The binder covered a largely hydrophobic stretch of beta strands on its target, a UPF0311 protein from Colletotrichum. Charged residues lined the edges of this surface, and a helical segment near the target's N-terminus lay alongside it. The binder was a 71-residue minibinder with two helices. All structures and outcomes here came from computational prediction, and none was tested by experiment.

Target sequence: MLPSNIFNLATAGLLSSFAAVANAVPTHKDAGPLVPNAELLFQLKMTLGQSVNFGVGPRGNRFSDPITGGSFEGPKLTGVVLPVGADWGLLDARGQFEAITLFQFQTNDGANIFVRAEGPAPNGKGILYLTLETGVDAYYWVNQLMIVGVTNVERDQGFVTIDAWVLSRADAD

Starting binder: HLTEQERYIQQRDDRRERFLETVLAFLEAVLEENADDAGSPRTQGLREFAEIARELLEQVRERKREAAAAQ

Structure prediction before any mutation:
């Protein structure tokens, strides 16, 4: 049983990341017990350009890796990664790498979607909190999703992958 | 006394621990709810996801233990 842990942590930690989970609980209180669910939203592969090193600052060593393109595919969401954005990663003084990636999708039917992804990614393997944002009516449903992803950074080959999963609670069927 | 960098790391590691604990607990609950479907590609993918979350959670916990021992 998980509900109390998620509810409690929405107020204590990654507030911008987990407040949406607490707020996304269905508003109809007469529904039966809610069960946890996770569904794959998309798998993406994106290419990286030449890094910029900002040196060691007060938070650690900041870098940027520009995003030069890619694609994503899922049952409800498929298209390309636009060549705008970067990962502004941080290698801290104790050696952990964390990603802060802002980039853009364009769906096959032309909808533009803004993407933020952040989280720990030590040794190129990580768990990211993602948000998607768009004003296009056909895709407006993405604004309300709680998304967590698994990322693999393949720097030797110049790309990154993310498998993105929607976490939700729904009526038992 | 903590330096500014170490204070930043401590606060961030606290947030990351809570994040990973929440994700892992949620994924474990999904896997429990779907125990009858253990062989599906979806459940296999979720099991791998949960293992990665477990590994990262232990890493951040070890970082916190090491920081506490150094003080």
């Amino acid at each position: 049983m998980l509900p109390s842990n998620i509810f409690n942590l929405a107020t204590a930690g990654l507030l911008s990341s987990f407040a949406a989970v607490a707020n996304a609980v269905p508003t109809h209180k007469d529904a039966g017990p809610l069960v946890p669910n996770a569904e794959l939203l998309f798998q993406l592969k994106m290419t990286l350009g030449q890094s910029v090193n900002f040196g060691v600052g007060p938070r650690g060593n900041r870098f940027s890796d520009p995003i030069t393109g890619g694609s994503f595919e899922g049952p409800k969401l498929t298209g390309v990664v636009l060549p705008v954005g970067a990962d502004w990663g941080l290698l801290d003084a104790r050696g952990q790498f964390e990603a802060i990636t802002l980039f853009q999708f364009q769906t096959n039917d032309g909808a533009n979607i803004f993407v933020r992804a952040e989280g720990p990614a030590p040794n190129g393997k990580g768990i990211l909190y993602l948000t998607l944002e768009t004003g296009v009516d056909a895709y407006y449903w993405v604004n309300q999703l709680m998304i967590v992803g698994v990322t693999n950074v393949e720097r030797d080959q110049g790309f990154v992958t993310i498998d993105a999963w929607v976490l939700s609670r729904a009526d038992a069927d | 006394h903590l330096t500014e960098q170490e204070r930043y790391i401590q606060q961030r590691d606290d947030r990351r621990e809570r994040f990973l604990e929440t994700v892992l607990a949620f994924l474990e609950a999904v896997l429990e709810e779907n125990a009858d479907d253990a062989g599906s590609p979806r459940t296999q993918g979720l099991r791998e996801f949960a293992e990665i979350a477990r590994e990262l959670l232990e890493q951040v916990r070890e970082r916190k233990r090491e920081a506490a021992a150094a003080q």

In the starting model, the binder's Phe19, Phe26, Leu46 and Phe49 lay across a patch that included the target's Pro36, Ile127, Val148, Trp165 and Leu167. Binder arginines paired with the target's Glu39, Asp92 and Glu98. Each round edited the best binder so far, called the baseline, and was compared with it.

## Round 1: R16Q and F49Y

Together, R16Q and F49Y came out far behind in the prediction. In the baseline, Arg16 on helix 1 formed a salt bridge with the target's Glu98, while Phe49 on helix 2 rested on the target's Ile127, Val148, Val150 and Trp165. The variant could not be placed reliably. Glutamine removed a complementary charge and tyrosine brought a hydroxyl to a greasy surface, so either could have been responsible. Both edits were dropped.

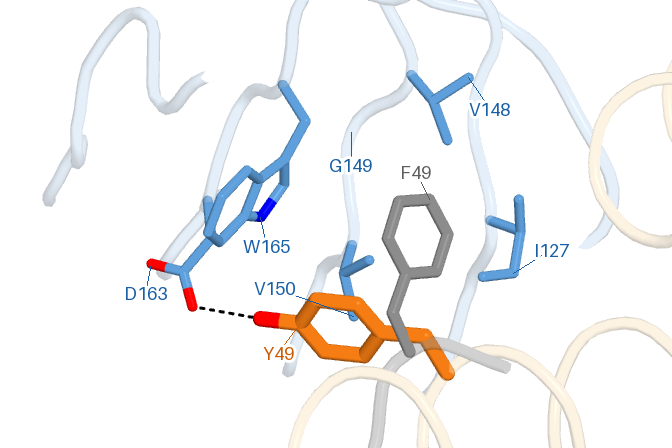
F49Y near Ile127, Val148, Val150 and Trp165, with the old side chain in gray, the new one in orange and target residues in blue. Each close-up shows one of several predicted models, with close polar atoms joined by dashes; the description keeps to bonds found in a majority of the models.

## Round 2: A25E and F49V

With A25E and F49V, the prediction was about level with the baseline. Ala25 on helix 1 had touched the target's Leu2, whereas glutamate found no lasting partner. Val49 kept the target's Val150 and Trp165 but no longer reached Ile127 or Val148, and the binder's Arg42 lost its salt bridge to the target's Glu39. A smaller hydrophobic residue therefore seemed tolerable at 49, at least in this pairing. The baseline stayed as it was.

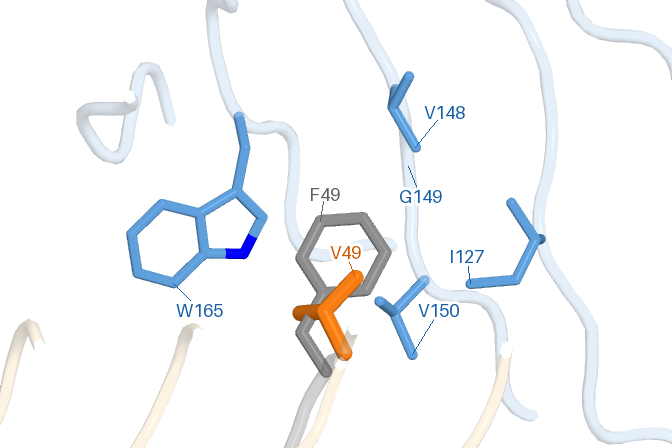
F49V beside the target's Ile127, Val148, Val150 and Trp165.

## Round 3: I52L

The single edit I52L came out ahead in the prediction. Ile52 on helix 2 had lain against the target's Lys125 and Ile127. Leucine kept both and also reached Val150, although the binder's Val23 lost contact with the target's Val148. Leucine branches farther from the backbone than isoleucine and generally suits a helix better, so improved reach and helix stability were both plausible reasons. This variant became the baseline.

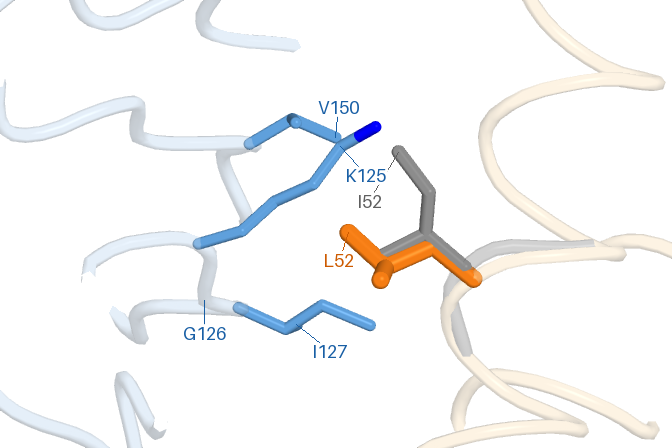
I52L with the target's Lys125, Gly126, Ile127 and Val150.

## Round 4: F26L and L56W

Pairing F26L with L56W put the design well behind. Phe26 on helix 1 had covered the target's Pro36, Leu167 and Ser168, and Leu56 on helix 2 had fitted against the target's Pro122, Gly126 and Ile127. No trustworthy binding arrangement emerged for the variant. Leucine may have underfilled the first site, or tryptophan may have crowded the second. Neither was kept.

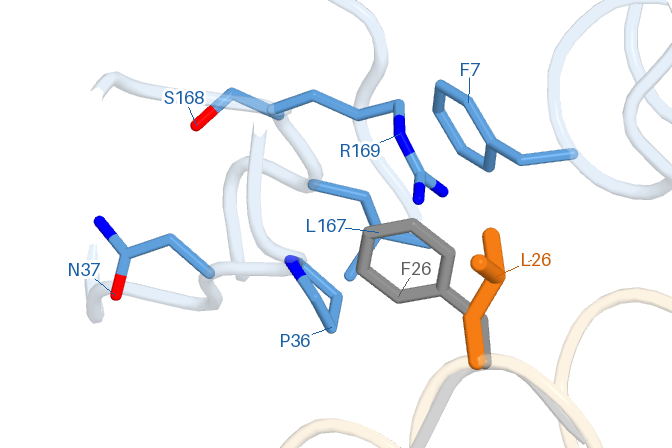
F26L near the target's Pro36, Leu167 and Ser168, with the variant laid onto the baseline's pose.

## Round 5: V30M

On its own, V30M fell far behind the baseline. Val30 on helix 1 had sat against the target's strand at Pro36, Asn37 and Ala38, and with methionine the binder's position became uncertain. Both side chains are hydrophobic, which suggested that shape mattered: a long, flexible chain may not fit where compact valine lay close to the strand. Valine was retained.

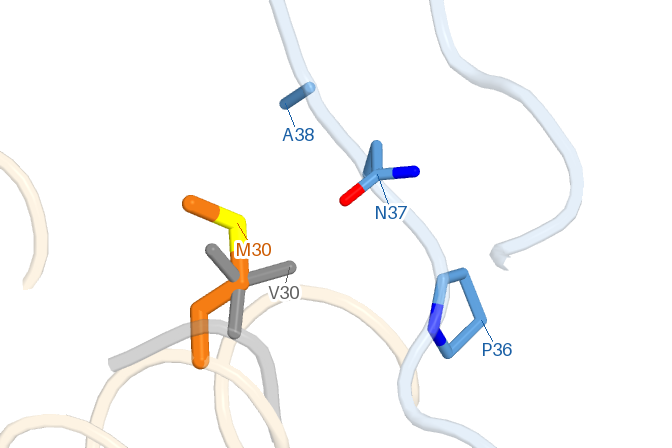
V30M next to the target's Pro36, Asn37 and Ala38.

## Round 6: T22K and Q59A

The prediction for T22K with Q59A trailed by a wide margin. In this baseline, Thr22 on helix 1 had no consistent target contact, and Gln59 on helix 2 only grazed the target's Pro122. Those sparse contacts did not explain why the variant lacked a reliable pose. A lysine charge near the target's hydrophobic N-terminal helix was one possible cause. The pair was discarded.

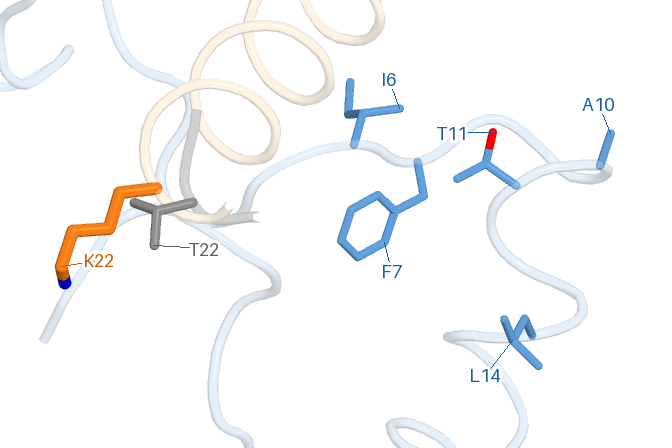
T22K and the target's Ile6, Phe7, Ala10, Thr11 and Leu14.

## Round 7: R12M and L27H

R12M and L27H, both on helix 1, came out a long way behind. Arg12 had made salt bridges with the target's Asp92 and Glu98 and a hydrogen bond to its Gln96, while Leu27 only brushed the target's Leu167. The variant's placement was too uncertain to read new contacts. Methionine could not replace arginine's charge pairing, though a polar histidine at 27 might also have disturbed the binder's packing. The baseline was kept.

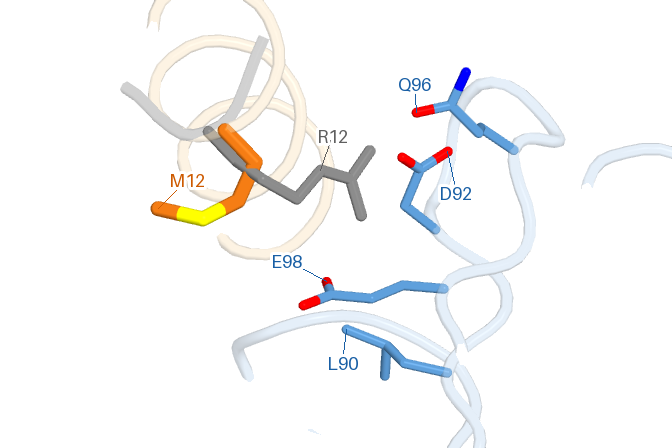
R12M near the target's Asp92, Gln96 and Glu98, with the variant superimposed on the baseline's pose.

## Round 8: F49M

F49M left the prediction essentially unchanged. Methionine held the target's Val150 and Trp165 but gave up the ring's contacts with Ile127, Val148 and Gly149. Nearby, the binder's Val23 regained the target's Val148, while the binder's Phe19 lost it and Leu20 slipped off the target's Ile127. As with valine, hydrophobic contact with Val150 and Trp165 appeared sufficient without an aromatic ring. With no gain to show, the edit was not adopted.

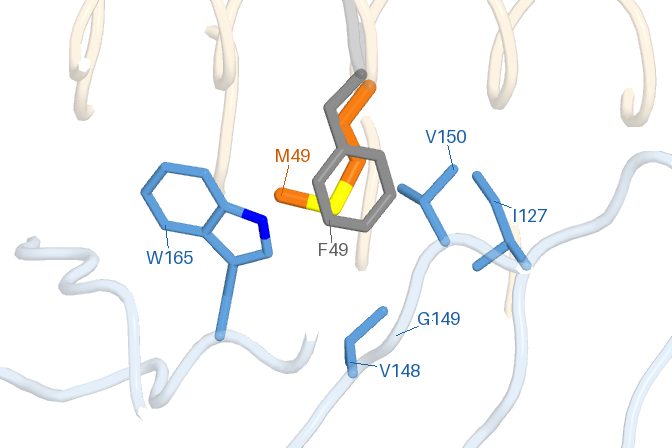
F49M against the target's Ile127, Val148, Gly149, Val150 and Trp165.

## Round 9: F19L and A67G

The design carrying F19L and A67G landed far behind. Phe19 on helix 1 had spanned the target's Ile127, Tyr129 and Val148, whereas Ala67, near the end of helix 2, scarcely met the target's Arg94. The variant did not settle into a credible complex. Leucine offered less surface than the ring and glycine tends to loosen helices, but the two effects could not be separated. Both edits were set aside.

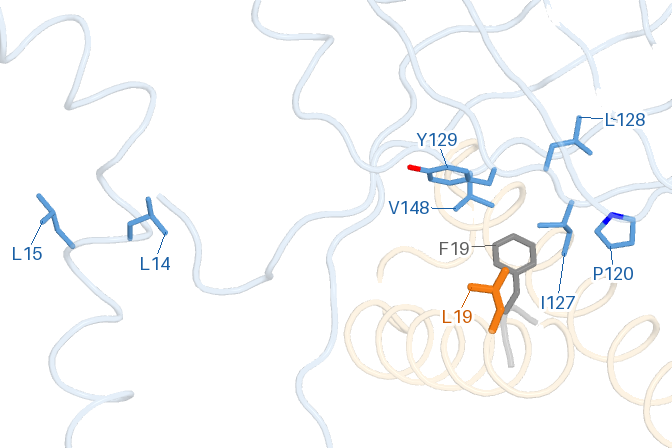
F19L among the target's Leu14, Ile127, Tyr129 and Val148.

## Round 10: L20F and L46I

Combining L20F with L46I gave a prediction far behind the baseline. On helix 1, Phe20 kept leucine's contact with the target's Ile127 and added Pro120. On helix 2, Ile46 met the target's Ala38 and Trp165 just as leucine had. However, the binder's Leu52 lost the target's Val150, and Phe49 lost the target's Gly149. Altered side-chain shapes may have shifted helix 2, but such modest contact changes did not account for so large a drop. Both leucines stayed.

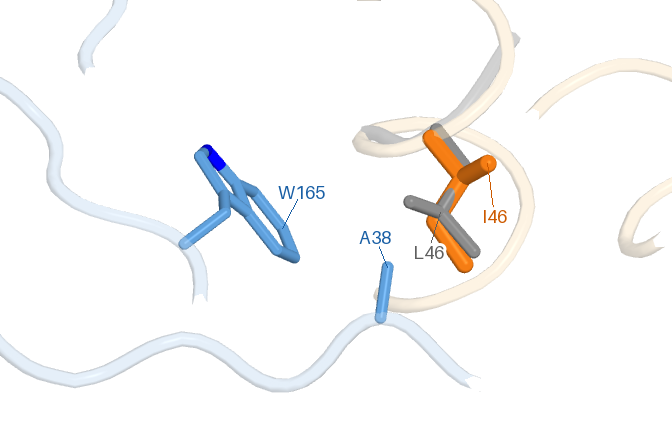
L46I by the target's Ala38 and Trp165, with the old binder laid onto the new pose.

## Round 11: F19R and F49I

F19R plus F49I also came out far behind in the prediction. Arg19 formed a salt bridge with the target's Glu118 and stayed against Tyr129, adding a backbone hydrogen bond there, but abandoned Ile127 and Val148. Ile49 retained only the target's Val150 and Trp165, and the binder's Leu20 also lost the target's Ile127. Valine and methionine had been tolerated with the same reduced contacts at 49, so suspicion fell on Arg19, although it was never tested alone. The new polar contacts apparently did not compensate for the lost hydrophobic cover, and the pair was rejected.

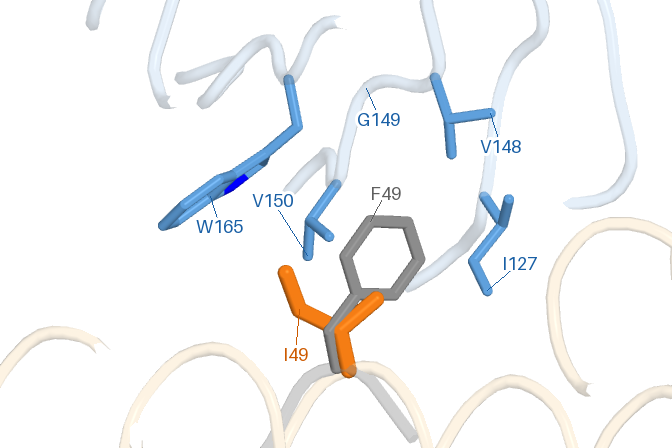
F49I alongside the target's Ile127, Val148, Val150 and Trp165.

## Round 12: G45H

The prediction neither rose nor fell appreciably with G45H. Gly45 on helix 2 had made only glancing contact with the target's Trp165, and histidine now rested against it. The binder's Arg16 also packed more closely on the target's Glu98. There seemed to be room for a ring at 45, but filling it brought no clear benefit, so glycine remained.

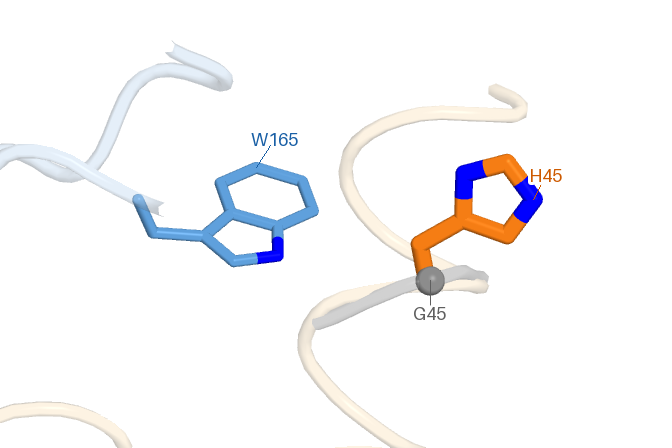
G45H beside the target's Trp165.

## Round 13: Q5E and T22F

Q5E and T22F together moved ahead in the prediction. Gln5, near the start of helix 1, had hydrogen-bonded to the backbone of the target's Gly57 and leaned on Pro58 and Arg59; glutamate merely skimmed Pro58. Phe22, replacing a threonine with no stable partner, nestled against the target's Phe18, Met146 and Leu167. Elsewhere, the binder's Arg16 took over the salt bridge to the target's Asp92 from Arg12, and Phe19 and Leu20 gained the target's Leu128 and Pro120, respectively.

Covering more hydrophobic surface with Phe22 was a plausible explanation, but neither edit was isolated. Both were carried into the new baseline.

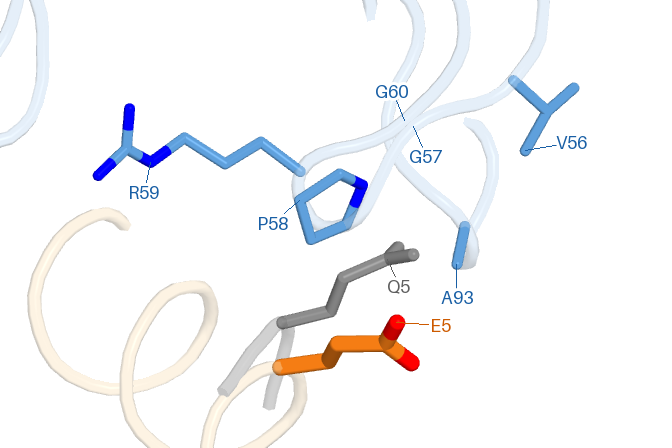
Q5E near the target's Gly57, Pro58 and Arg59.

## Round 14: F19M and V30S

Against the updated baseline, F19M with V30S fell a long way behind. Phe19 by then touched the target's Leu14, Pro120, Ile127, Leu128, Tyr129 and Val148, and Val30 still lay on the target's Pro36 to Ala38. The variant yielded no dependable pose. Methionine lacked the ring's broad face, and serine was smaller and more polar than valine, so either could have loosened the packing of helix 1. Neither edit went forward.

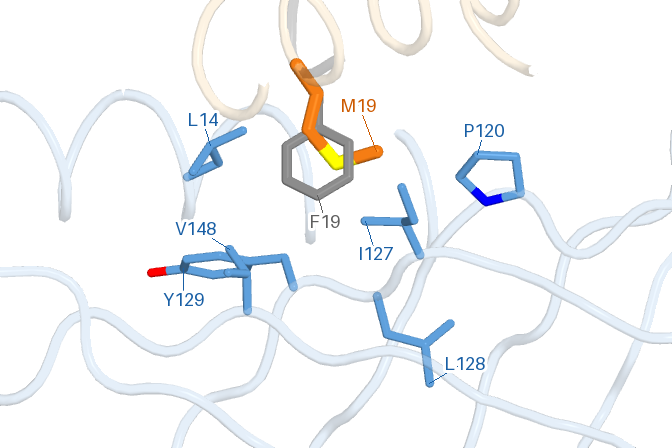
F19M amid the target's Leu14, Pro120, Ile127, Tyr129 and Val148, with the variant overlaid on the baseline's pose.

## Round 15: L46A and L52I

L46A, together with the reversion L52I, came out well behind. Leu46 had covered the target's Ala38 and Trp165, and Leu52 its Lys125, Ile127 and Val150. Where the variant would sit was unclear. Isoleucine at 52 had been compatible with the starting complex, so a gap left by alanine seemed the likelier cause, with the reversion perhaps adding to it. The baseline held.

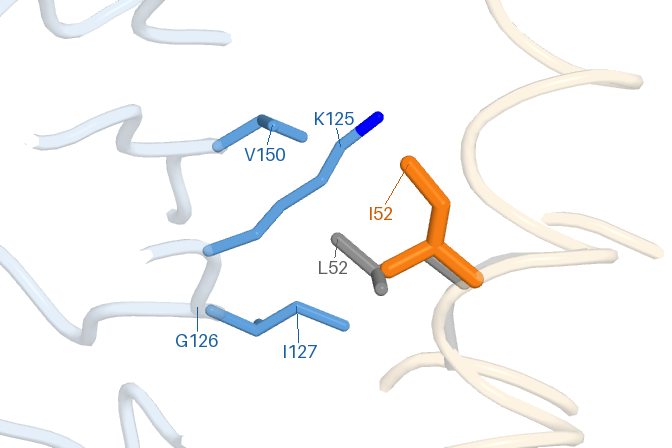
L52I by the target's Lys125, Ile127 and Val150, with the variant placed on the baseline's pose.

## Round 16: F26E and L27R

With F26E and L27R, the prediction dropped far behind. Phe26 had rested on the target's Pro36, Leu167 and Ser168, with Leu27 lightly touching the target's Ala38 and Leu167. No convincing complex was modelled for the variant. Burying charged groups on this mostly nonpolar surface would probably have been costly, and both edits were dropped.

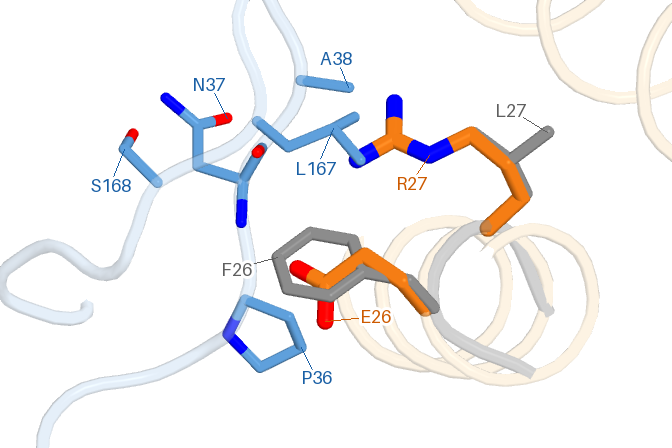
F26E and L27R near the target's Pro36, Ala38, Leu167 and Ser168, with the variant laid onto the baseline's pose.

## The resulting binder

The best design was the one from round 13, carrying Q5E, T22F and I52L. It came out ahead of the starting binder, and its interface was predicted with confidence.

Final binder: HLTEEERYIQQRDDRRERFLEFVLAFLEAVLEENADDAGSPRTQGLREFAELARELLEQVRERKREAAAAQ

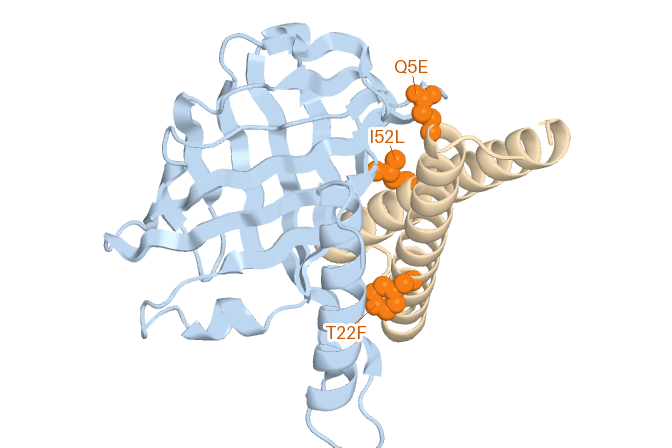
The whole final complex, with the target in pale blue, the binder in pale orange and the side chains changed by Q5E, T22F and I52L as orange spheres.

## What the predictions favored

The predictions favored broad hydrophobic cover of the target's strands. On helix 1, this meant phenylalanines at binder position 19 over the target's Ile127, Tyr129 and Val148, at 22 against Phe18, Met146 and Leu167, and at 26 over Pro36 and Leu167, with a compact valine at 30. On helix 2, the best design had leucines at 46 on the target's Trp165, at 52 reaching Val150, and at 56 by Pro122. Position 49 was more forgiving, accepting methionine or valine as well as phenylalanine. Around this core, binder arginines at 12, 16, 42 and 63 met the target's acidic Glu39, Asp92 and Glu98.

The changes to avoid were lengthening Val30 and, less certainly because they came in pairs, replacing the rings at 19 or 26, putting charge on the hydrophobic patch, reshaping Leu20, Leu46 or Leu56, and neutralizing Arg12 or Arg16. An added contact did not by itself improve predicted binding, and the favored designs kept the existing hydrophobic core while extending it.